# Minibinder design against an AAA+ ATPase domain-containing protein

The target was an AAA+ ATPase domain-containing protein from Coleoidea.

Target sequence: MAECEAAESEIRHVLITGARGVGKTTILQKACEELEKEGFALHGFYREKVRHFGRGKGYDVVNLNKERAKLSRVDDEGGFLNRHDPNRSGRYLVQVEEFEEFVLPLLHASNTGITVIDEIGKLEAYSRSFHQAVLSRLDDPRSKVFATIPARKGRPIPLVEQVRNRTDVKVFTVTKENRHSILSNVLSVIKKIASEN

Starting binder sequence: SKEEKKKEFEEYKKLFFKILDEVKDDPEEFERAFKMLMDKYPEFSDIDSDILDEFFFEVDDYIDEVQDSLFDKLKKKKKKKKQ

Modelled complex:
């Protein structure tokens, strides 16, 4: 009787959160490098900042085969506040169609490895199809997701809150104080879930 | 010096948001002030890229807040006209 109440966690997914620029992507990438060395299969993509003369011009998404697509580009020319751009976030215009064409096949693929998503975030949430694909992937009992999400700041992003509040996710918060030591803890958990059927 | 340039950049950031706050309810003045302030930014292009990234994260968040506020005010004005 009491043994049923002590059932172990159903953690199937790992999320990394923290302030922008704290090093979430770096931690994810380092963990993925270690997982690959140990023979785990990985699929998915990372954000990569696009720069021109040191100035950020937007983001790409880059898969593990180093193929890339646009996620966003800066568009801050005159009149931008008066234009009704449904895909605008700050100075960025989100390249929803190109983003979807690139990432949705990766999210819909039937595979048994770890699905890597950097990031389930504000820009990516402009895609309704991405929103649905992420939730479906997380709901698939065969799937194991390793992702980054933004820290809670300002208006809640519905997708991010739905993902963060799941009972089957483990959330690691990266800070300036722990960013050099948190990797081993992240690895311990993701390896455990990836080794389980 | 690098330390002196960093202090100047911090002062520039404070002025950046202060000026924009003063005109944020007027989209035309806001965009004009934004362009003026961004034209001054190249004087800081040699600042560490992590510091610049953090600044532009703040700028992008700020623009979203301004845009949301302006759209809410426009919606309220349109509702009053329809009455």
């Amino acid at each position: 009787m009491a043994e049923c109440e002590a059932a172990e966690s159903e953690i199937r997914h790992v999320l990394i959160t923290g302030a922008r620029g704290v090093g979430k992507t770096t931690i994810l990438q380092k963990a993925c490098e270690e997982l690959e060395k140990e023979g785990f299969a990985l699929h998915g993509f990372y954000r990569e900042k696009v720069r021109h003369f040191g100035r950020g011009k937007g983001y790409d998404v880059v898969n593990l085969n180093k193929e890339r697509a646009k996620l966003s580009r800066v568009d801050d020319e005159g009149g931008f506040l008066n234009r009704h751009d449904p895909n605008r976030s700050g100075r960025y215009l989100v390249q929803v169609e190109e983003f979807e064409e690139f990432v949705l096949p990766l999210l819909h693929a039937s595979n048994t490895g770890i699905t890597v998503i950097d990031e389930i975030g504000k820009l990516e949430a402009y895609s309704r199809s991405f929103h649905q694909a992420v939730l479906s992937r997380l709901d698939d009992p065969r799937s194991k997701v390793f992702a980054t999400i933004p820290a809670r700041k300002g208006r809640p992003i519905p997708l991010v809150e739905q993902v963060r509040n799941r009972t089957d996710v483990k959330v690691f918060t990266v800070t300036k104080e722990n960013r050099h030591s948190i990797l081993s803890n992240v690895l311990s958990v993701i390896k455990k879930i990836a080794s389980e059927n | 010096s690098k330390e002196e340039k960093k202090k100047e950049f911090e002062e520039y950031k404070k002025l950046f948001f202060k000026i924009l706050d003063e005109v944020k309810d007027d989209p035309e003045e806001f965009e004009r002030a934004f362009k003026m302030l961004m034209d001054k930014y190249p004087e800081f292009s040699d600042i560490d890229s992590d510091i610049l990234d953090e600044f532009f994260f703040e700028v992008d968040d700020y623009i979203d807040e301004v845009q949301d506020s302006l759209f809410d005010k426009l919606k309220k004005k349109k509702k009053k006209k329809k009455q």

All structures and binding changes here were predicted by computation, not observed in experiments.

## Helices 2 and 3 along the target's basic surface

Asp61Ser/Asp64Tyr ranked far worse than the starting design, which remained the incumbent. On binder helix 3, Asp61 had formed salt bridges with target Arg20 and Lys153, and Asp64 with target Lys122. The variant could not be placed reliably, perhaps because both negative charges were gone.

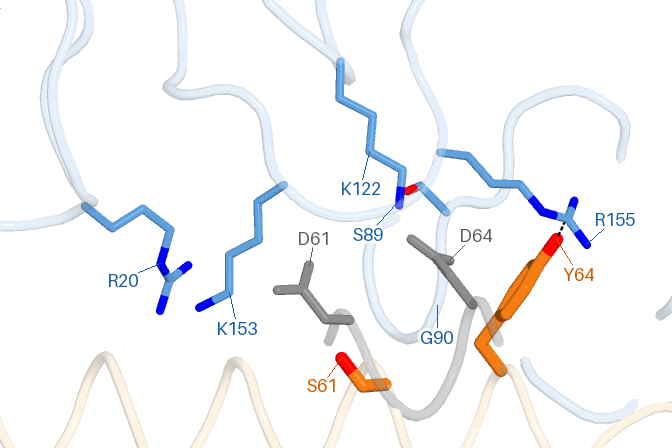
Asp61Ser/Asp64Tyr near target Arg20, Lys122 and Lys153, with old side chains gray, new ones orange and target residues blue. Throughout, dashed lines are the polar contacts of just the one model drawn; the text follows the consensus of the predictions, so the two can differ.

Phe34Tyr/Asp64Glu was predicted to strengthen binding and became the incumbent. On helix 2, Phe34 had rested against target Arg91; tyrosine, with its hydroxyl, added hydrogen bonds to target Asp76 and Arg91. Glu64 kept the hydrogen bond to target Ser89 and the bridge to Lys122. Either edit may have supplied the gain.

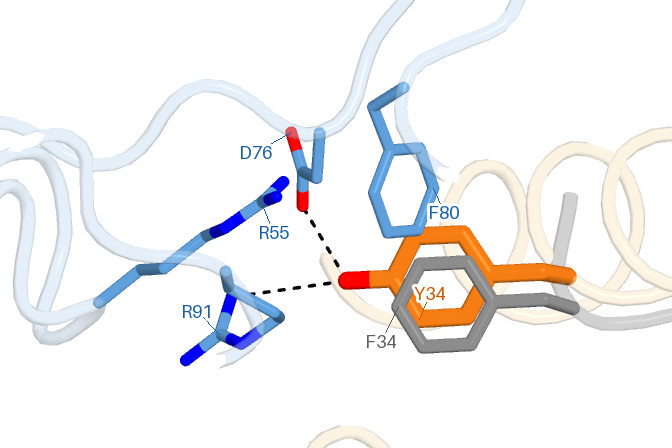
Phe34Tyr with target Asp76, Phe80 and Arg91.

Met38Phe/Glu54Asp ranked worse and was dropped. Binder position 38 went from grazing target Arg55 to grazing Arg91. The shorter acid at 54 lost its salt bridge to target Lys176, and binder Tyr34 lost its hydrogen bond to target Arg91. These losses may have outweighed a new bridge from binder Asp39 to target Arg55.

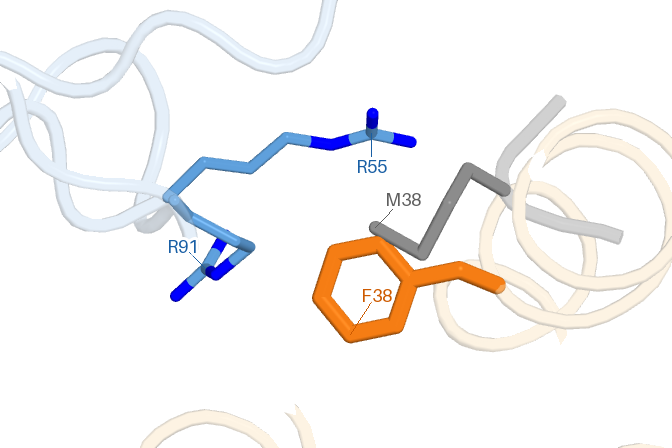
Met38Phe with target Arg55 and Arg91.

Phe30Trp/Phe57Met/Ile63Glu was predicted to weaken binding greatly. Binder Phe30 had touched target Leu81, Phe57 had covered target Arg20 and Gly21, and Ile63 had nestled against target Phe80, Gly90 and Arg91. No dependable complex emerged, so the cost of burying a charge at 63 is only one possible cause.

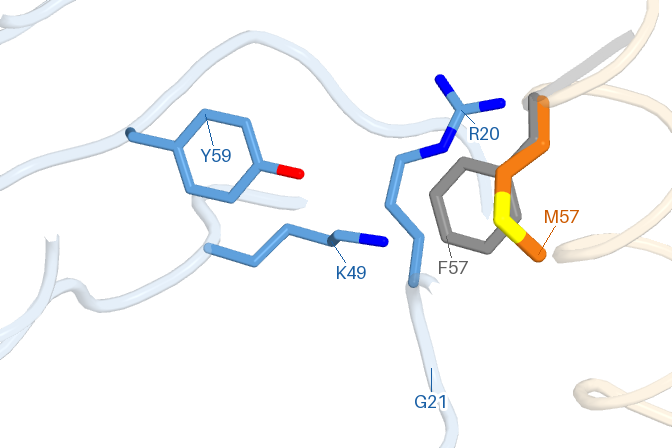
Phe57Met, overlaid on the earlier pose, with target Arg20, Gly21 and Lys49.

Glu54Asp/Ile63Trp ranked worse, leaving the incumbent in place. The edits shortened the acid that had reached target Lys176 and put a bulky ring where isoleucine had fitted beside target Phe80. Crowding is plausible, although the binding geometry was too uncertain to show it.

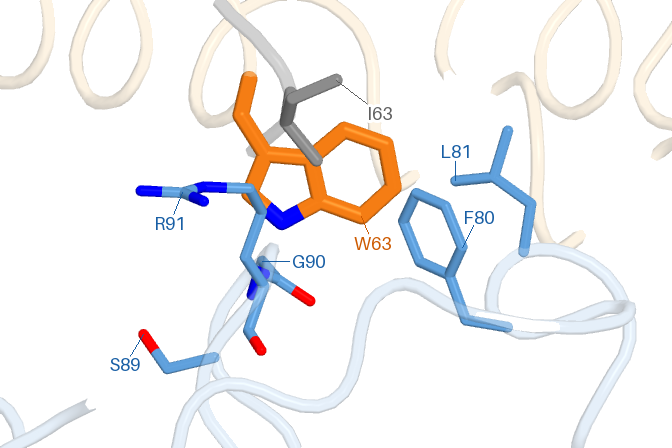
Ile63Trp, overlaid on the earlier pose, with target Phe80, Gly90 and Arg91.

Phe57Tyr/Phe71Arg was predicted to be helpful and was carried forward. Tyr57 stayed against target Arg20, bonded to it through the binder backbone, and added a hydrogen bond to target Lys49. Phe71 had lacked a steady partner, and arginine only brushed target Arg83. Both edits added polarity, which may suit this charged surface.

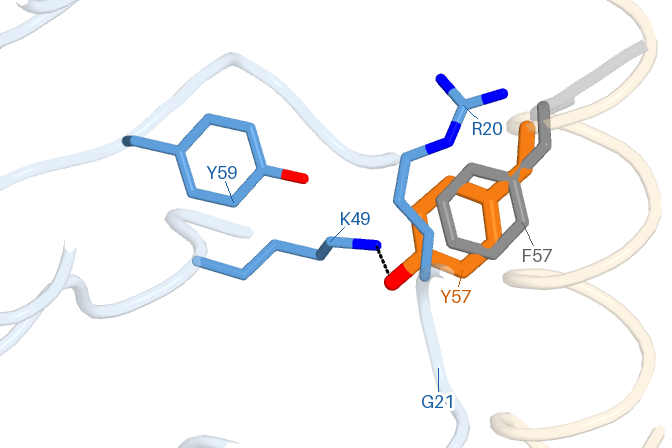
Phe57Tyr with target Arg20, Gly21 and Lys49.

## The Gly79 loop and the strands around target Arg51

Glu31Asp/Arg32Lys was predicted to be harmless, ranking about level with the incumbent, and was not kept. Glu31 had hydrogen-bonded to the backbone of target Gly79, Phe80 and Leu81; the shorter aspartate retained only the Gly79 bond, suggesting that the others contributed little. Neither residue at 32 engaged the target consistently.

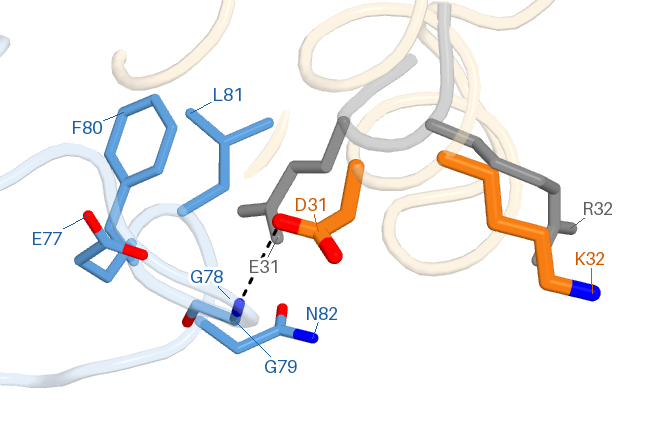
Glu31Asp/Arg32Lys beside the target loop from Glu77 to Asn82.

With Ser49Phe/Phe56Glu/Leu74Asp, the design ranked better and took over as incumbent. Binder Phe49 lay against target Arg51 and Gly54, where serine had made little contact. Phe56 had only skimmed target Arg91, whereas Glu56 formed a salt bridge with target Lys49 and a hydrogen bond to the Gly56 backbone. Asp74 lightly touched target His84. Better charge matching may have helped, though no edit was tested alone.

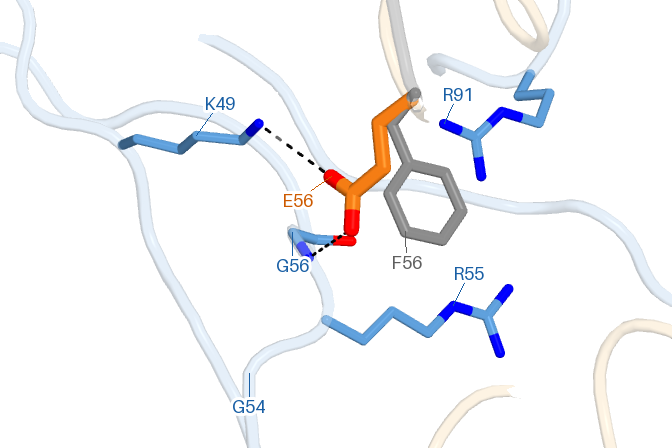
Phe56Glu with target Lys49, Gly56 and Arg91.

Glu31Ala/Phe49Lys was predicted to strengthen binding, and both edits were kept. Ala31 gave up the backbone hydrogen bonds and sat against target Glu77 and Leu81, so removing an acid near Glu77 may have eased repulsion. Binder Lys49 still contacted target Arg51 but brought like charges together, and its contacts do not explain the gain.

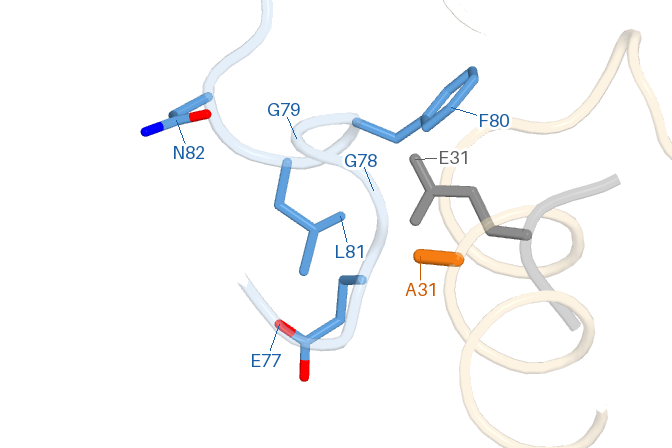
Glu31Ala with target Glu77, Gly79, Phe80 and Leu81.

## Helix 3 beside target Phe80 and Gly90

Ser45Leu/Gln67Leu ranked worse and was set aside. Leu45, in a binder loop, made fuller contact with target Gly54. Gln67 had hydrogen-bonded to the backbone of target Gly78 and Gly90; leucine stayed against target Phe80 but had no amide to make those bonds. Binder Glu56 also lost its links to target Gly56 and Arg91.

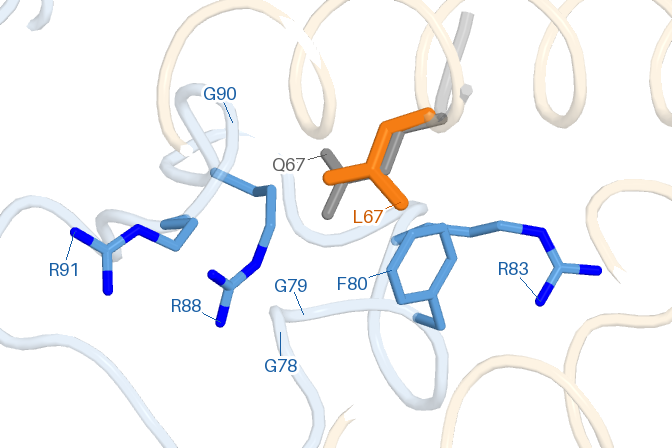
Gln67Leu with target Gly78, Phe80 and Gly90.

Lys49Phe/Gln67Leu/Leu70Ala was predicted to be harmful. Phe49 removed the like-charge pairing with target Arg51, but position 67 again lost its hydrogen bonds. Leu70 had leaned on target Phe80 and Arg83, while the small alanine scarcely reached Leu81, probably leaving this loop less well held.

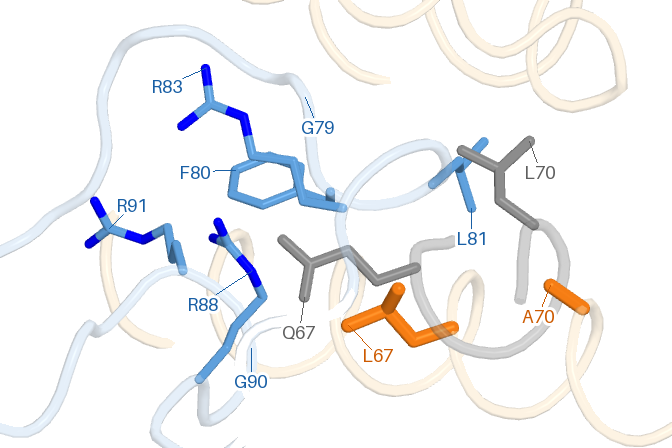
Gln67Leu/Leu70Ala with target Phe80, Leu81, Arg83 and Gly90.

Lys49Phe/Gln67Leu ranked worse than the incumbent too. Binder Phe49 met target Arg51 and Gly54, and Leu67 touched target Leu81 and Gly90 without hydrogen bonding. Keeping binder Leu70 was therefore not enough. Loss of the Gln67 amide is the simplest shared explanation for these three designs, although that edit never appeared alone.

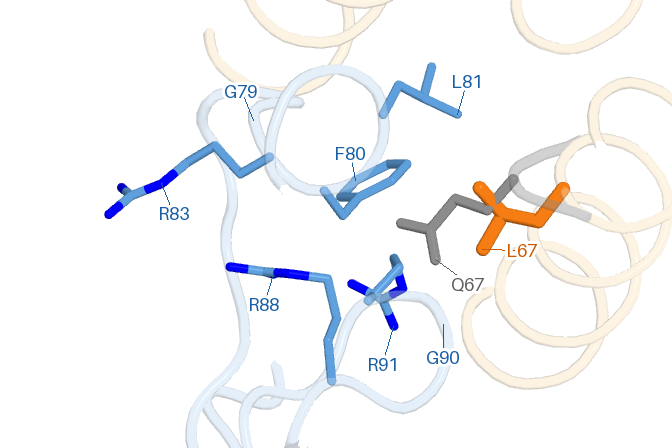
Gln67Leu with target Phe80, Leu81 and Gly90.

## Around target Arg20 and Arg91

Weaker binding was predicted for Tyr57Asp/Asp61Ser, which was discarded. Tyr57 had covered target Arg20 and Gly21. Binder Asp57 and Asp60 now both formed salt bridges with that arginine, but Ser61 lost the bridges to target Arg20 and Lys153. Moving the acid apparently did not make up for losing both the ring and Asp61.

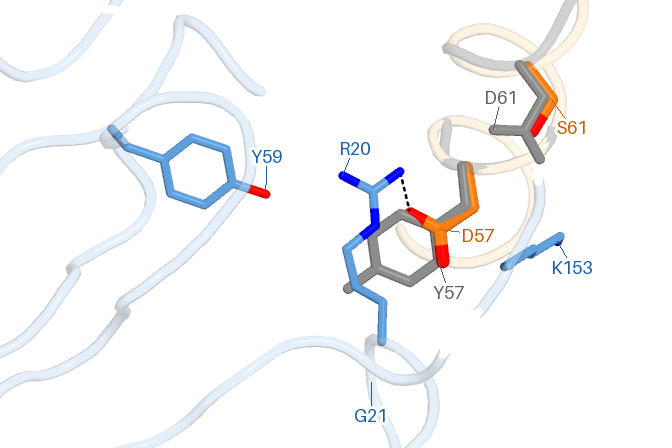
Tyr57Asp/Asp61Ser with target Arg20, Gly21 and Lys153.

Glu28Phe/Glu56Gln/Val66Leu ranked far worse than the incumbent. Neutral Gln56 hydrogen-bonded to target Arg91 but gave up salt bridges to target Lys49 and Arg91. The larger Leu66 shifted from target Phe80 to Leu81, while binder position 28 stayed peripheral. Lost charge pairing and altered loop packing could both have contributed.

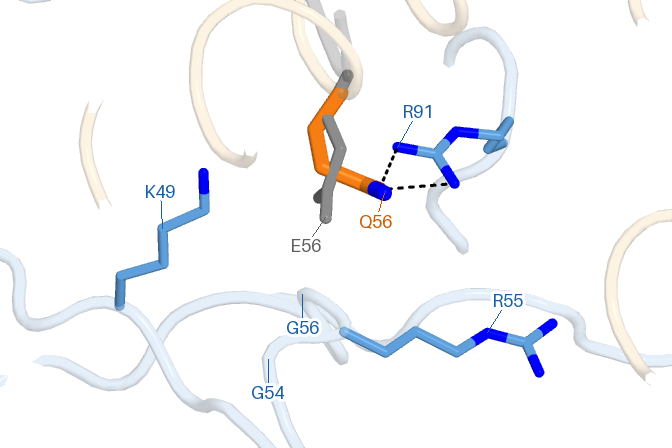
Glu56Gln with target Lys49, Gly56 and Arg91.

Tyr34Phe/Val59Ser was predicted to be very harmful and was not retained. Tyr34 had lain along target Asp76, Glu77, Gly78 and Arg91, with binder Val59 against the same arginine. Removing the hydroxyl and a nonpolar support may have disrupted this patch, but there was no trustworthy pose to inspect.

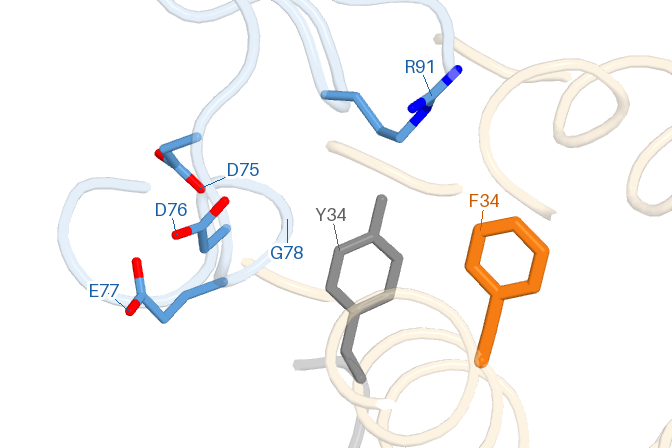
Tyr34Phe, overlaid on the earlier pose, with target Asp76, Glu77 and Arg91.

Phe30Leu/Asp60Glu/Arg71Glu ranked worse. Leu30 contacted target Leu81 instead of Phe80. The longer Glu60 kept its hydrogen bond to target Tyr92 but moved its salt bridge from target Arg91 to Arg20. Glu71 paired with target Arg155, leaving the Arg83 backbone and His84 that arginine had held. The new partners seemingly did not compensate for the old.

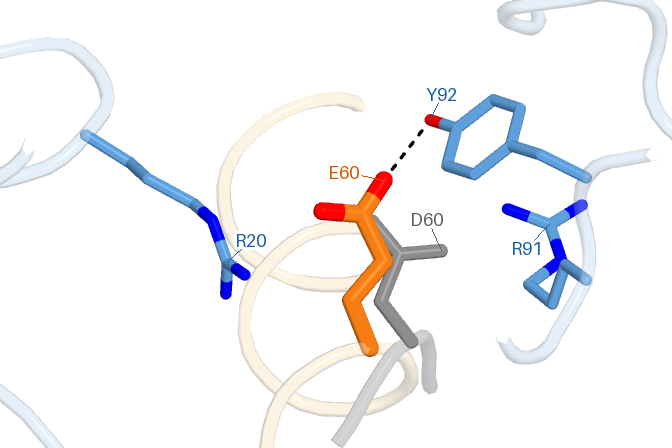
Asp60Glu with target Arg20, Arg91 and Tyr92.

## The whole interface

The best design was the incumbent established by Glu31Ala/Phe49Lys. It ranked far better than the start, had a confidently predicted interface, and carried Glu31Ala/Phe34Tyr/Ser49Lys/Phe56Glu/Phe57Tyr/Asp64Glu/Phe71Arg/Leu74Asp.

Final binder sequence: SKEEKKKEFEEYKKLFFKILDEVKDDPEEFARAYKMLMDKYPEFSDIDKDILDEFEYEVDDYIEEVQDSLRDKDKKKKKKKKQ

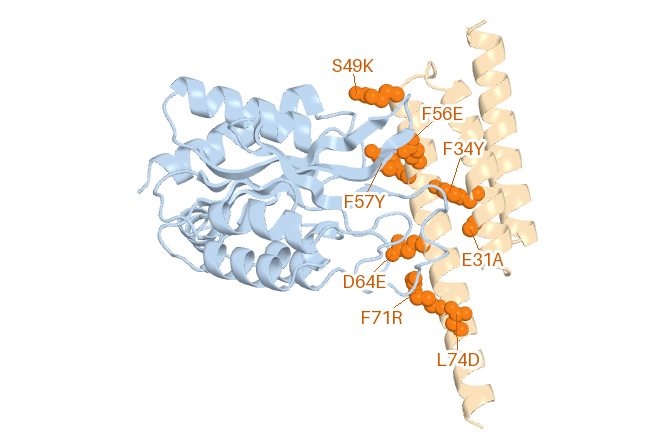
The final complex, with the target pale blue, the binder pale orange and side chains that differ from the start as orange spheres.

The predictions favored an acidic face on binder helix 3, with Asp53, Glu56, Asp60, Asp61 and Glu64 meeting target Lys49, Arg51, Arg91, Arg20, Lys153 and Lys122. They also favored tyrosines at binder positions 34 and 57, a small neutral residue at 31, and valine at 59. Target Phe80 was surrounded by the binder's nonpolar Phe30, Ile63, Val66 and Leu70. Nearby, binder Gln67 bonded to the loop backbone, while binder Arg71 and Asp74 held target Arg83 and His84.

Because edits always came in groups, preferences at single positions remain inferences. The predictions argued against neutralizing the binder's acids at 56, 61 or 64, shortening Glu54, lengthening Asp60, putting charge or bulk at 63, and replacing Gln67 with a side chain that cannot hydrogen-bond.